The target was the serine-protein kinase RsbW from Gammaproteobacteria.

Target sequence: MLRIERIHLLSRADMLKPLRKFMRQLAKKQGCSEENIECLVMAINEACMNVIQHAYNNKNNEEIIVEFYKQKNELIIKVIDFANCVDISQIKSRDLKEIRPGGLGVHIINEVMDSVEYKHGLNEKGNVLEMRKQLNKCVSDS

Starting antibody Fv: VH: QVQLVQSGAEVKKPGASVKVSCKAFGYSLTLYTMHWVRQAPGQGLEWVGWIDDDDGETNYAQKFQGRVTMTRDTSISTAYMELSRLRSDDTAVYYCARQAVFNPDYIIWGQGTMVTVSS VL: DIQMTQSPSSVSASVGDRVTIACRASESIDPNLNWYQQRPGKAPQLLIYAANILKSGVPSRFSGSGSGTDFTLTINSLQPEDFATYYCQQNSNDTWTFGGGTKLEIK

Co-folded model of the target and the binder:
């Protein structure tokens, strides 16, 4: 598994537009179809928006780290935050497939990505969302 | 460890054009925007505009619209700023500044290029 | 366009003094304000970004505060290397605007 990029951003909504632009460019470099690119763009936008809104409670000076990995024809995206584990503990005590904080975009992430997994960060601080996409699967129209 | 090296000083007559280059050396991890900033002798800093290193999109300060053109050559990691119809009040040091999009505290400045416009 | 008004234009101070520099934006830019230090003949150097976050390696005697349209740079216990010109800079709306600068001179 080869890490291909790592970016740092502040927890601000105005970082989402450049993040989408970066995701498109990275996905194009990996040879993704336009359908795969749109899936990845939607997923990363919703994942980071969830961190801003729910992990950081709309604080605008917290850090989000996004790491990108490639393994054969699979793209792996890790969204890393440094919030307290209280929200993750509630998510882990329920089915991790269904996050219900009042109408968030988690259903979009699960719809467009092949797998979604939540983990704790080092020393039980922070959270890691790991998303995986097979690059040949999102070729067809929605 | 990224460094920006600018082209040498220029002396121009009024009405001419000048093209300043800014070459990046070293490792680059993220998206960057290249800004251009000038400083007339004894004066403050004045923003000229920016160019996106990746797609070449530009945004110019209103004062410079129609006189400035920013370009880049990604194959040699070089950005350019061209200012046309020079006049004496364009005499300044011109800096390039490379701002990381995703690391807000990561900005690298070139050494500056003196452009002198005189008869 | 966003205008930045910086005051004072110059300050005379002694080593050990506390100095404050003010910056006002023509509209709310919070938190999109940076502070720069510039020595004669050198490019500007970033001190503070996002109004109040100190860049790594910058001494803790520097601090930023303020919100909305009104921002302040404070230097506690002024050192000889702090005699320079200081600029505020907004980075809202995909543009940059610098304040007029504050020249800090030794008394």
């Amino acid at each position: 598994m080869l890490r291909i990029e790592r970016i740092h951003l502040l927890s601000r909504a105005d970082m989402l537009k450049p993040l989408r632009k970066f995701m498109r460019q990275l996905a194009k470099k990996q040879g993704c179809s336009e359908e795969n690119i749109e899936c990845l763009v939607m997923a990363i936008n919703e994942a980071c928006m969830n961190v801003i809104q729910h992990a950081y409670n709309n604080k605008n000076n917290e850090e989000i780290i996004v790491e990108f990995y490639k393994q054969k024809n699979e793209l792996i995206i890790k969204v890393i935050d440094f919030a307290n584990c209280v929200d993750i503990s509630q998510i882990k005590s329920r089915d991790l497939k269904e996050i219900r904080p009042g109408g968030l975009g988690v259903h979009i992430i699960n719809e467009v990505m092949d797998s979604v997994e939540y983990k704790h960060g080092l020393n039980e601080k922070g959270n890691v969302l790991e998303m995986r996409k097979q690059l040949n699967k999102c070729v067809s129209d929605s | 460890q990224v460094q920006l090296v600018q082209s040498g000083a220029e002396v121009k007559k009024p009405g001419a054009s000048v093209k300043v280059s800014c070459k990046a050396f070293g490792y680059s991890l993220t998206l960057y925007t290249m800004h251009w900033v000038r400083q007339a002798p004894g004066q403050g800093l004045e923003w000229v505009g920016w160019i996106d290193d990746d797609d070449g999109e530009t945004n110019y300060a209103q004062k410079f619209q129609g006189r400035v053109t920013m370009t880049r050559d990604t194959s040699i990691s070089t950005a350019y700023m061209e200012l046309s119809r020079l006049r004496s009040d364009d005499t300044a040091v011109y800096y390039c500044a490379r701002q990381a999009v995703f690391n807000p505290d990561y900005i690298i400045w070139g050494q500056g290029t003196m452009v002198t416009v005189s008869s | 366009d966003i205008q930045m008004t910086q005051s004072p234009s110059s300050v005379s101070a002694s080593v050990g003094d506390r100095v404050t520099i003010a910056c006002r934006a023509s509209e709310s830019i919070d938190p999109n304000l940076n502070w720069y230090q510039q020595r004669p003949g050198k490019a500007p150097q970033l001190l503070i970004y996002a109004a109040n976050i100190l860049k790594s390696g910058v001494p803790s005697r520097f601090s930023g505060s303020g919100s909305g349209t009104d921002f302040t740079l404070t230097i506690n216990s002024l050192q000889p290397e702090d005699f320079a010109t200081y600029y505020c800079q907004q980075n809202s709306n995909d543009t940059w605007t610098f304040g007029g600068g504050t020249k800090l001179e030794i008394k």

Every structure and binding outcome described here was computed, and none was measured.

## Mutant 1: H:29

The first mutation was L to R at position H:29, in CDR-H1 (H: and L: mark the binder's heavy and light chains, target residues have no prefix, and each chain is numbered sequentially). The leucine only grazed E5.

Predicted binding showed a loss relative to the starting design, which remained the template, meaning the best design so far. The arginine could not be placed reliably, so the contacts offered no explanation.

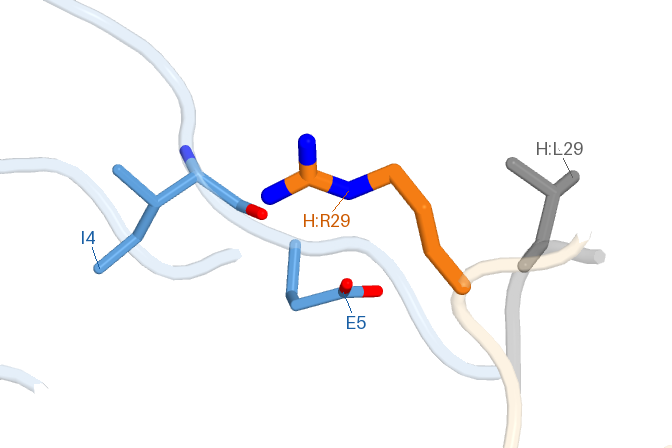
L to R at H:29, laid onto the template's pose near I4 and E5, with the old side chain gray, the new one orange and target residues blue. In every panel, a dashed line is a polar contact in that particular model; a bond that most other predictions lack is treated as absent in the text.

## Mutant 2: H:54

D to P at position H:54, in CDR-H2, replaced an aspartate that lay against Q25 and hydrogen-bonded to it.

With proline, modelled binding came out weaker than for the template. Its placement was uncertain, but proline cannot make that side-chain hydrogen bond and may also have strained the loop.

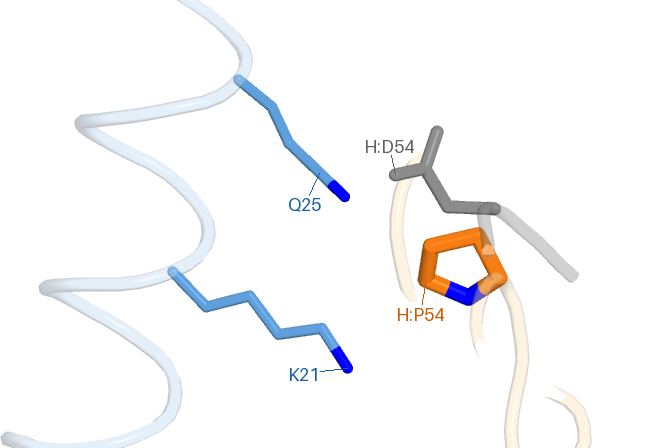
D to P at H:54, with K21 and Q25.

## Mutant 3: H:30

T to L at position H:30 changed a CDR-H1 residue that had no lasting contact with the target.

The computed call was that binding went up, and this mutant became the template. The leucine rested against E5 on a target strand, probably because its longer, nonpolar side chain could reach the glutamate's aliphatic stem.

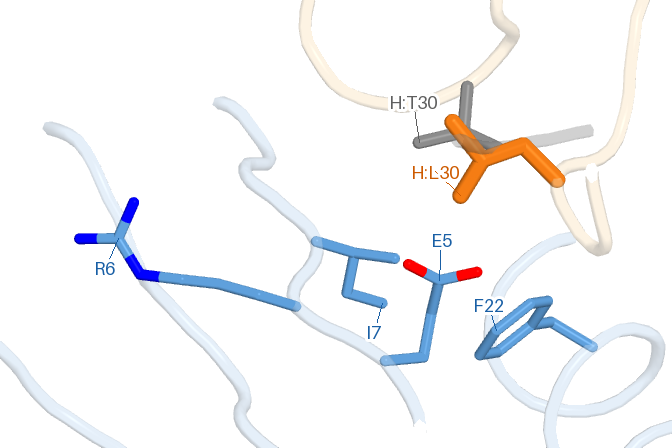
T to L at H:30, with E5, R6, I7 and F22.

## Mutant 4: H:102 and L:53

F to P at position H:102, in CDR-H3, came with I to L at position L:53, in CDR-L2. The phenylalanine sat in a hydrophobic patch formed by strand residues I7 and L9 and helix residues M15, P18, L19 and F22. The isoleucine just brushed N61.

The model said the pair weakened the interface, and neither was kept. Proline retained only I7 and L9, while L:L53 met E63, H:P104 met L10 and H:D105 hydrogen-bonded to H8. Lost packing against the helix was the likeliest cause, though the mutations were not separated.

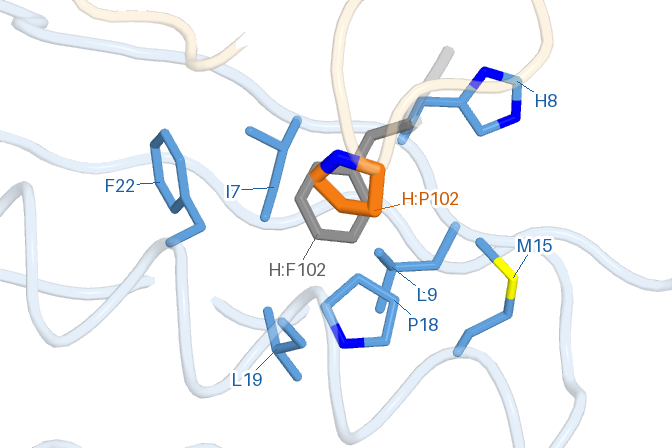
F to P at H:102, with I7, L9, M15, P18, L19 and F22.

## Mutant 5: L:31 and L:53

P to Y at position L:31, in CDR-L1, was combined with I to H at position L:53. The proline lay against the target loop at N60 and N61, and the isoleucine scarcely reached N61.

Predicted binding showed a gain over the template, and both mutations were carried forward. Tyrosine kept the proline's partners. Histidine pressed against N61 and E63, hydrogen-bonding to the N61 backbone and to E63, and the L:A50 backbone and L:N52 also gained bonds to N61. This polar network plausibly drove the gain, but neither mutation could be credited alone.

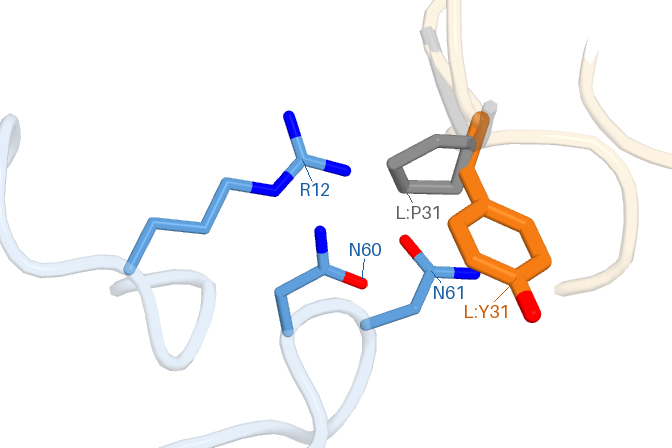
P to Y at L:31, with R12, N60 and N61.

## Mutant 6: L:53

H to S at position L:53 replaced the histidine that bridged N61 and E63.

With serine, predicted binding came out weaker, so histidine stayed. Serine held no stable contact and was probably too short to span the gap. Contacts with M15 and the H8 backbone also lapsed, and salt bridges gained from H:D52 and H:D55 to K21 did not make up the difference.

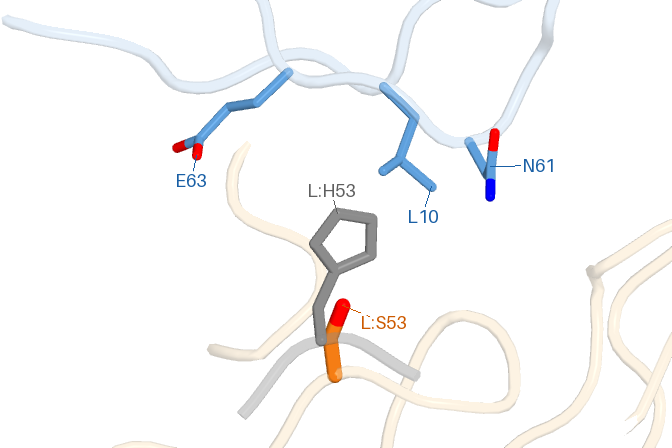
H to S at L:53, with L10, N61 and E63.

## Mutant 7: H:103

N to Q at position H:103 lengthened a CDR-H3 residue that lay along I7 and H8, bonding to the H8 backbone through both its own backbone and its side chain.

The call was that predicted binding went down, and asparagine was retained. Glutamine only skimmed H8, although H:F102 picked up a backbone bond there and the same K21 salt bridges appeared. The extra methylene probably spoiled a close fit against the strand.

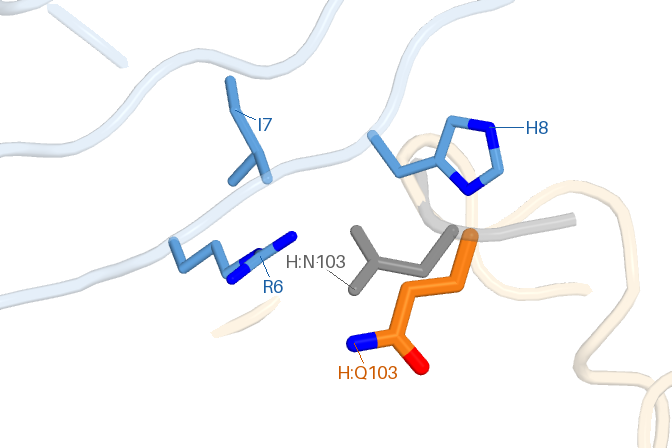
N to Q at H:103, with R6, I7 and H8.

## Mutant 8: H:30

L to H at position H:30 replaced a leucine that touched both E5 and F22 in the current template.

According to the model, the interface was about as strong as before, and leucine stayed. Histidine hydrogen-bonded to E5 and leaned on I7, apparently trading one set of contacts for another of similar worth.

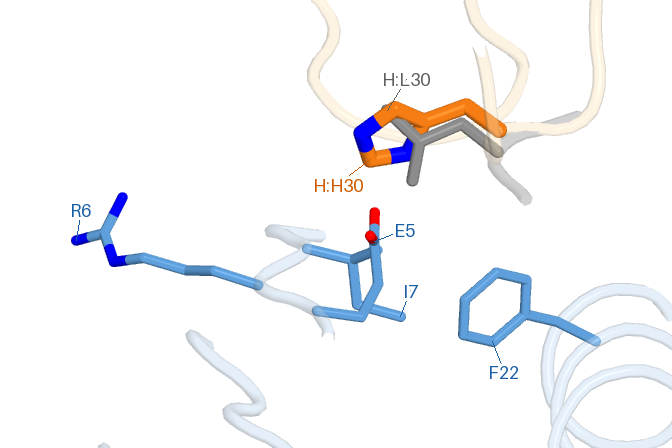
L to H at H:30, with E5, R6, I7 and F22.

## Mutant 9: H:29

L to Y at position H:29 put an aromatic ring in place of a leucine that by now rested against I4 and K29.

The predicted result was parity with the template, which was left unchanged. Tyrosine settled against E5 instead. Given the arginine result, this position seemed to accept uncharged bulk more readily than a long, charged side chain.

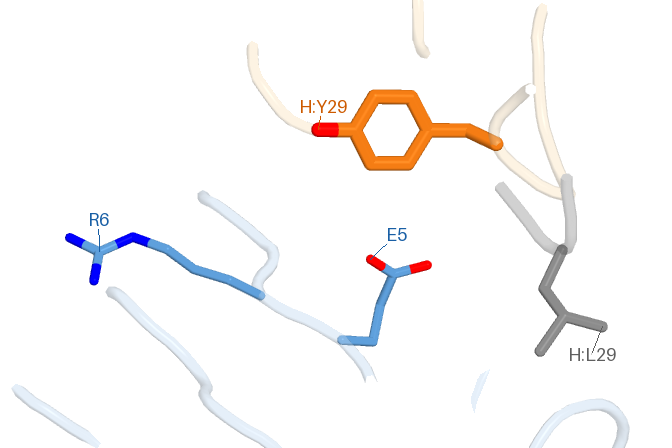
L to Y at H:29, with the old binder laid onto the new pose near E5 and R6.

## Mutant 10: H:102

F to L at position H:102 put a smaller hydrophobic residue where the ring had contacted I7, L9, M15, P18, L19 and F22.

With leucine, computed binding came out stronger, and this mutant became the template. Leucine kept I7, P18, L19 and F22 and formed a backbone-to-backbone hydrogen bond with L9. It gave up M15, and H:N103 lost a bond to the H8 backbone. The smaller side chain may have let the loop sit better against the strand while still covering the patch.

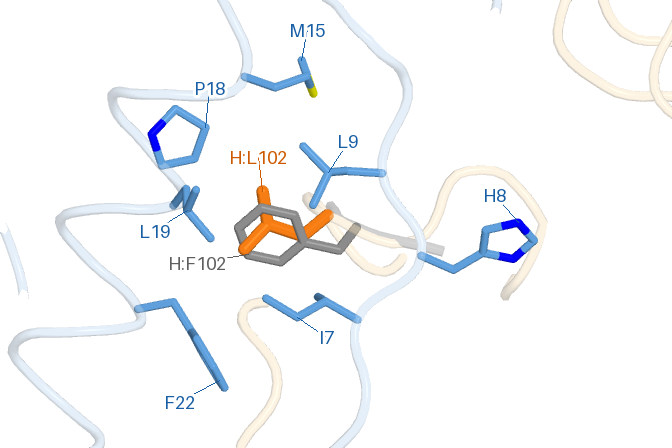
F to L at H:102, with I7, L9, M15, P18, L19 and F22.

## Mutant 11: L:31 and L:53

Y to F at position L:31 was paired with H to K at position L:53. The tyrosine touched N61, while the histidine bonded to the N61 backbone and lay against E63.

The computed call was that binding stayed flat, and neither mutation was adopted. Phenylalanine still touched N61. Lysine preserved the backbone bond and reached L10, N61 and E63, though L:N52 lost its bond to N61. Unlike serine, lysine appeared long enough to stand in for histidine.

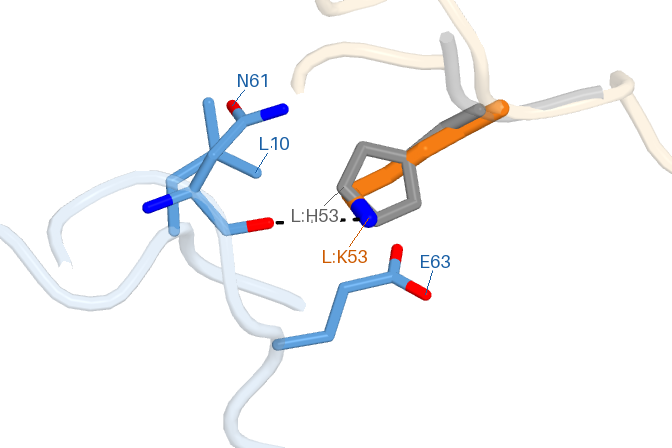
H to K at L:53, with L10, N61 and E63.

## Mutant 12: H:106

Y to N at position H:106 altered a CDR-H3 residue with no persistent target contact.

The model said this left the interface intact, and the template kept tyrosine. Asparagine did not engage the target either, which probably explained the tie. New contacts from H:L31 to P18 and from H:N103 to the R6 backbone brought no clear benefit.

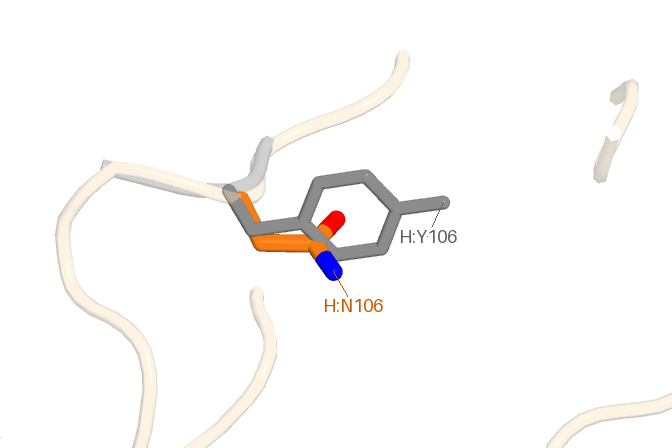
Y to N at H:106, with no target residue near enough to be drawn.

## Mutant 13: L:31

Y to N at position L:31 exchanged the ring lying against N61 for a small amide.

Predicted binding was on a par with the template, so tyrosine stayed. Asparagine kept the N61 contact and hydrogen-bonded to R12 and N60, while L:Y49 lost its packing against E63. The new bonds may have done little more than replace bonds to water.

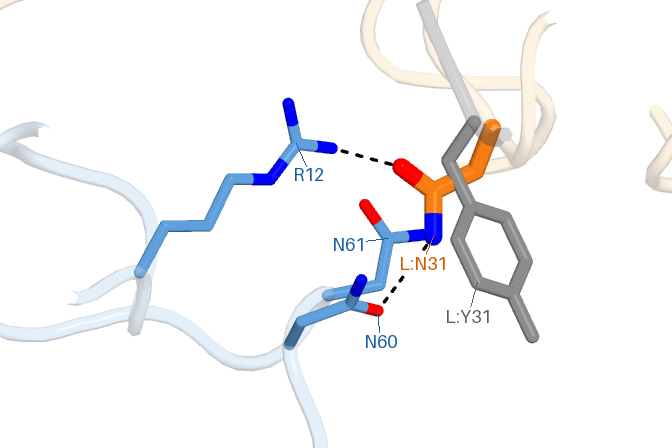
Y to N at L:31, with R12, N60 and N61.

## Mutant 14: L:31

Y to T at position L:31 placed a short, branched side chain where tyrosine met N61.

With threonine, modelled binding came out about equal, and the template stood. Threonine touched N61 and hydrogen-bonded to both it and R12. Again, extra polar bonds from this position seemed to yield little net energy.

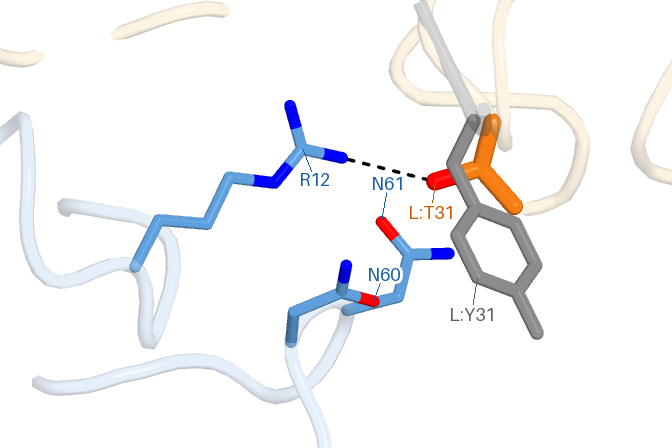
Y to T at L:31, with R12, N60 and N61.

## Mutant 15: H:102

L to Q at position H:102 replaced the leucine that nestled among I7, P18, L19 and F22 and shared a backbone bond with L9.

The call was that predicted binding fell, and leucine was kept. Glutamine held only I7 and P18, and H:L31 also came away from F22. A polar amide probably paid to shed water here without finding a partner in the nonpolar patch.

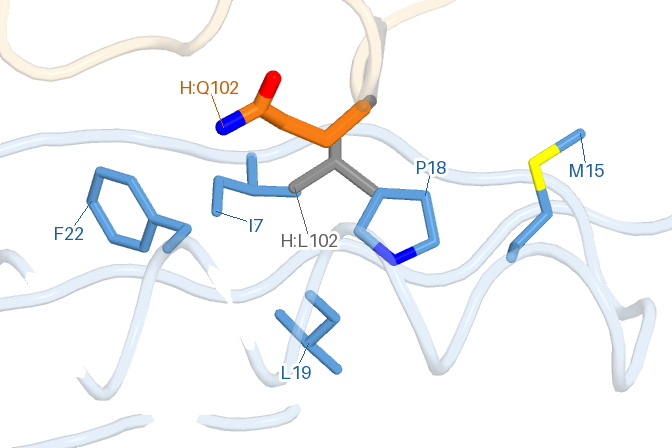
L to Q at H:102, with I7, M15, P18, L19 and F22.

## Mutant 16: L:31

Y to F at position L:31, this time alone, removed the hydroxyl from the ring beside N61.

The model found binding essentially unchanged, and tyrosine remained. Phenylalanine made the same contact, suggesting that the hydroxyl was dispensable. This also implied that lysine at L:53 had been roughly neutral in the earlier pair.

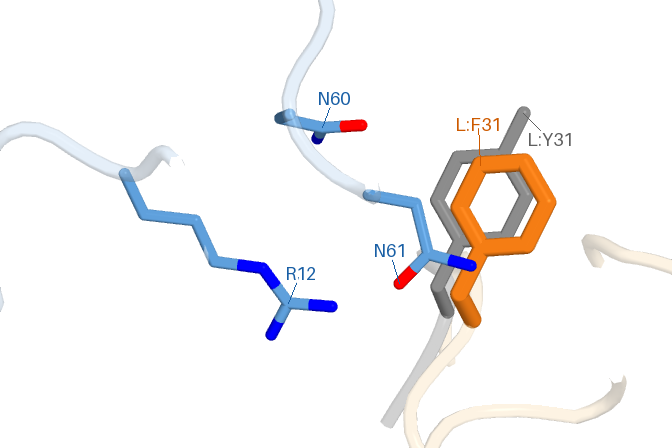
Y to F at L:31, with R12, N60 and N61.

## Mutant 17: H:102

L to D at position H:102 introduced a charge where leucine contacted I7, P18, L19 and F22 and bonded to the L9 backbone.

Predicted binding showed a large loss relative to the template, and the mutation was dropped. Aspartate made only a backbone-to-backbone bond with H8, and the binder shifted. H:L30 left E5 and H:D54 lost its salt bridge to K21, which H:Y32 and H:D52 engaged instead. The cost of burying a carboxylate probably forced the rearrangement.

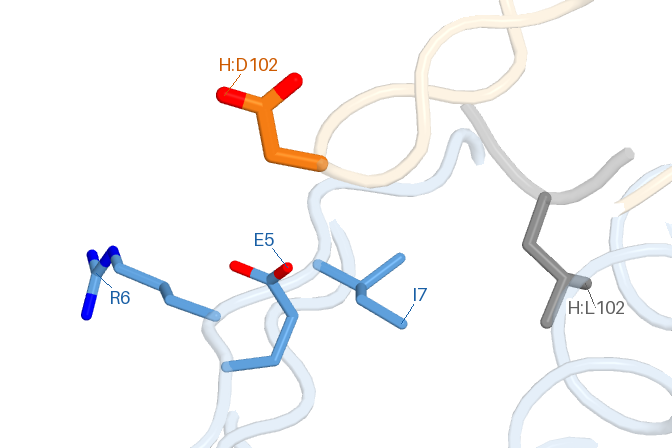
L to D at H:102, with the old binder laid onto the new pose near E5, R6 and I7.

## The final template

Mutant 10 was the best design overall, with predicted binding far better than the start and a confidently modelled interface. It carried T to L at position H:30, F to L at position H:102, P to Y at position L:31 and I to H at position L:53.

Final sequence: VH: QVQLVQSGAEVKKPGASVKVSCKAFGYSLLLYTMHWVRQAPGQGLEWVGWIDDDDGETNYAQKFQGRVTMTRDTSISTAYMELSRLRSDDTAVYYCARQAVLNPDYIIWGQGTMVTVSS VL: DIQMTQSPSSVSASVGDRVTIACRASESIDYNLNWYQQRPGKAPQLLIYAANHLKSGVPSRFSGSGSGTDFTLTINSLQPEDFATYYCQQNSNDTWTFGGGTKLEIK

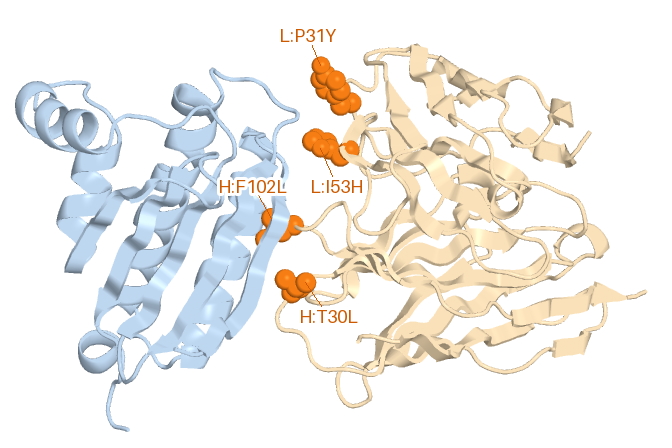
The whole final complex, with the target pale blue, the binder pale orange and side chains that differ from the start as orange spheres.

## What the predictions favored

Above all, the predictions favored a hydrophobic side chain at H:102, set against I7, P18, L19 and F22. Leucine did better than phenylalanine, suggesting that fit mattered more than size. Beside it, asparagine at H:103 suited the strand at I7 and H8. Aspartate at H:54 complemented the helix's polar residues, with a salt bridge to K21 and a hydrogen bond to Q25 in the final model.

The models also favored side chains with enough reach at two flanking positions: leucine or histidine at H:30 to meet E5, and a hydrogen-bond donor, histidine or lysine, at L:53 to bond to the N61 backbone while touching E63. L:31 was permissive, with tyrosine, phenylalanine, asparagine and threonine about equal, and H:106 accepted asparagine as readily as tyrosine.

The changes predicted to hurt were glutamine and especially aspartate at H:102, glutamine at H:103, serine at L:53, proline at H:54 and arginine at H:29. Proline at H:102 was also suspect, though it was tried only in a pair. Added hydrogen bonds and salt bridges were a poor guide by themselves, since several appeared in mutants that tied or lost.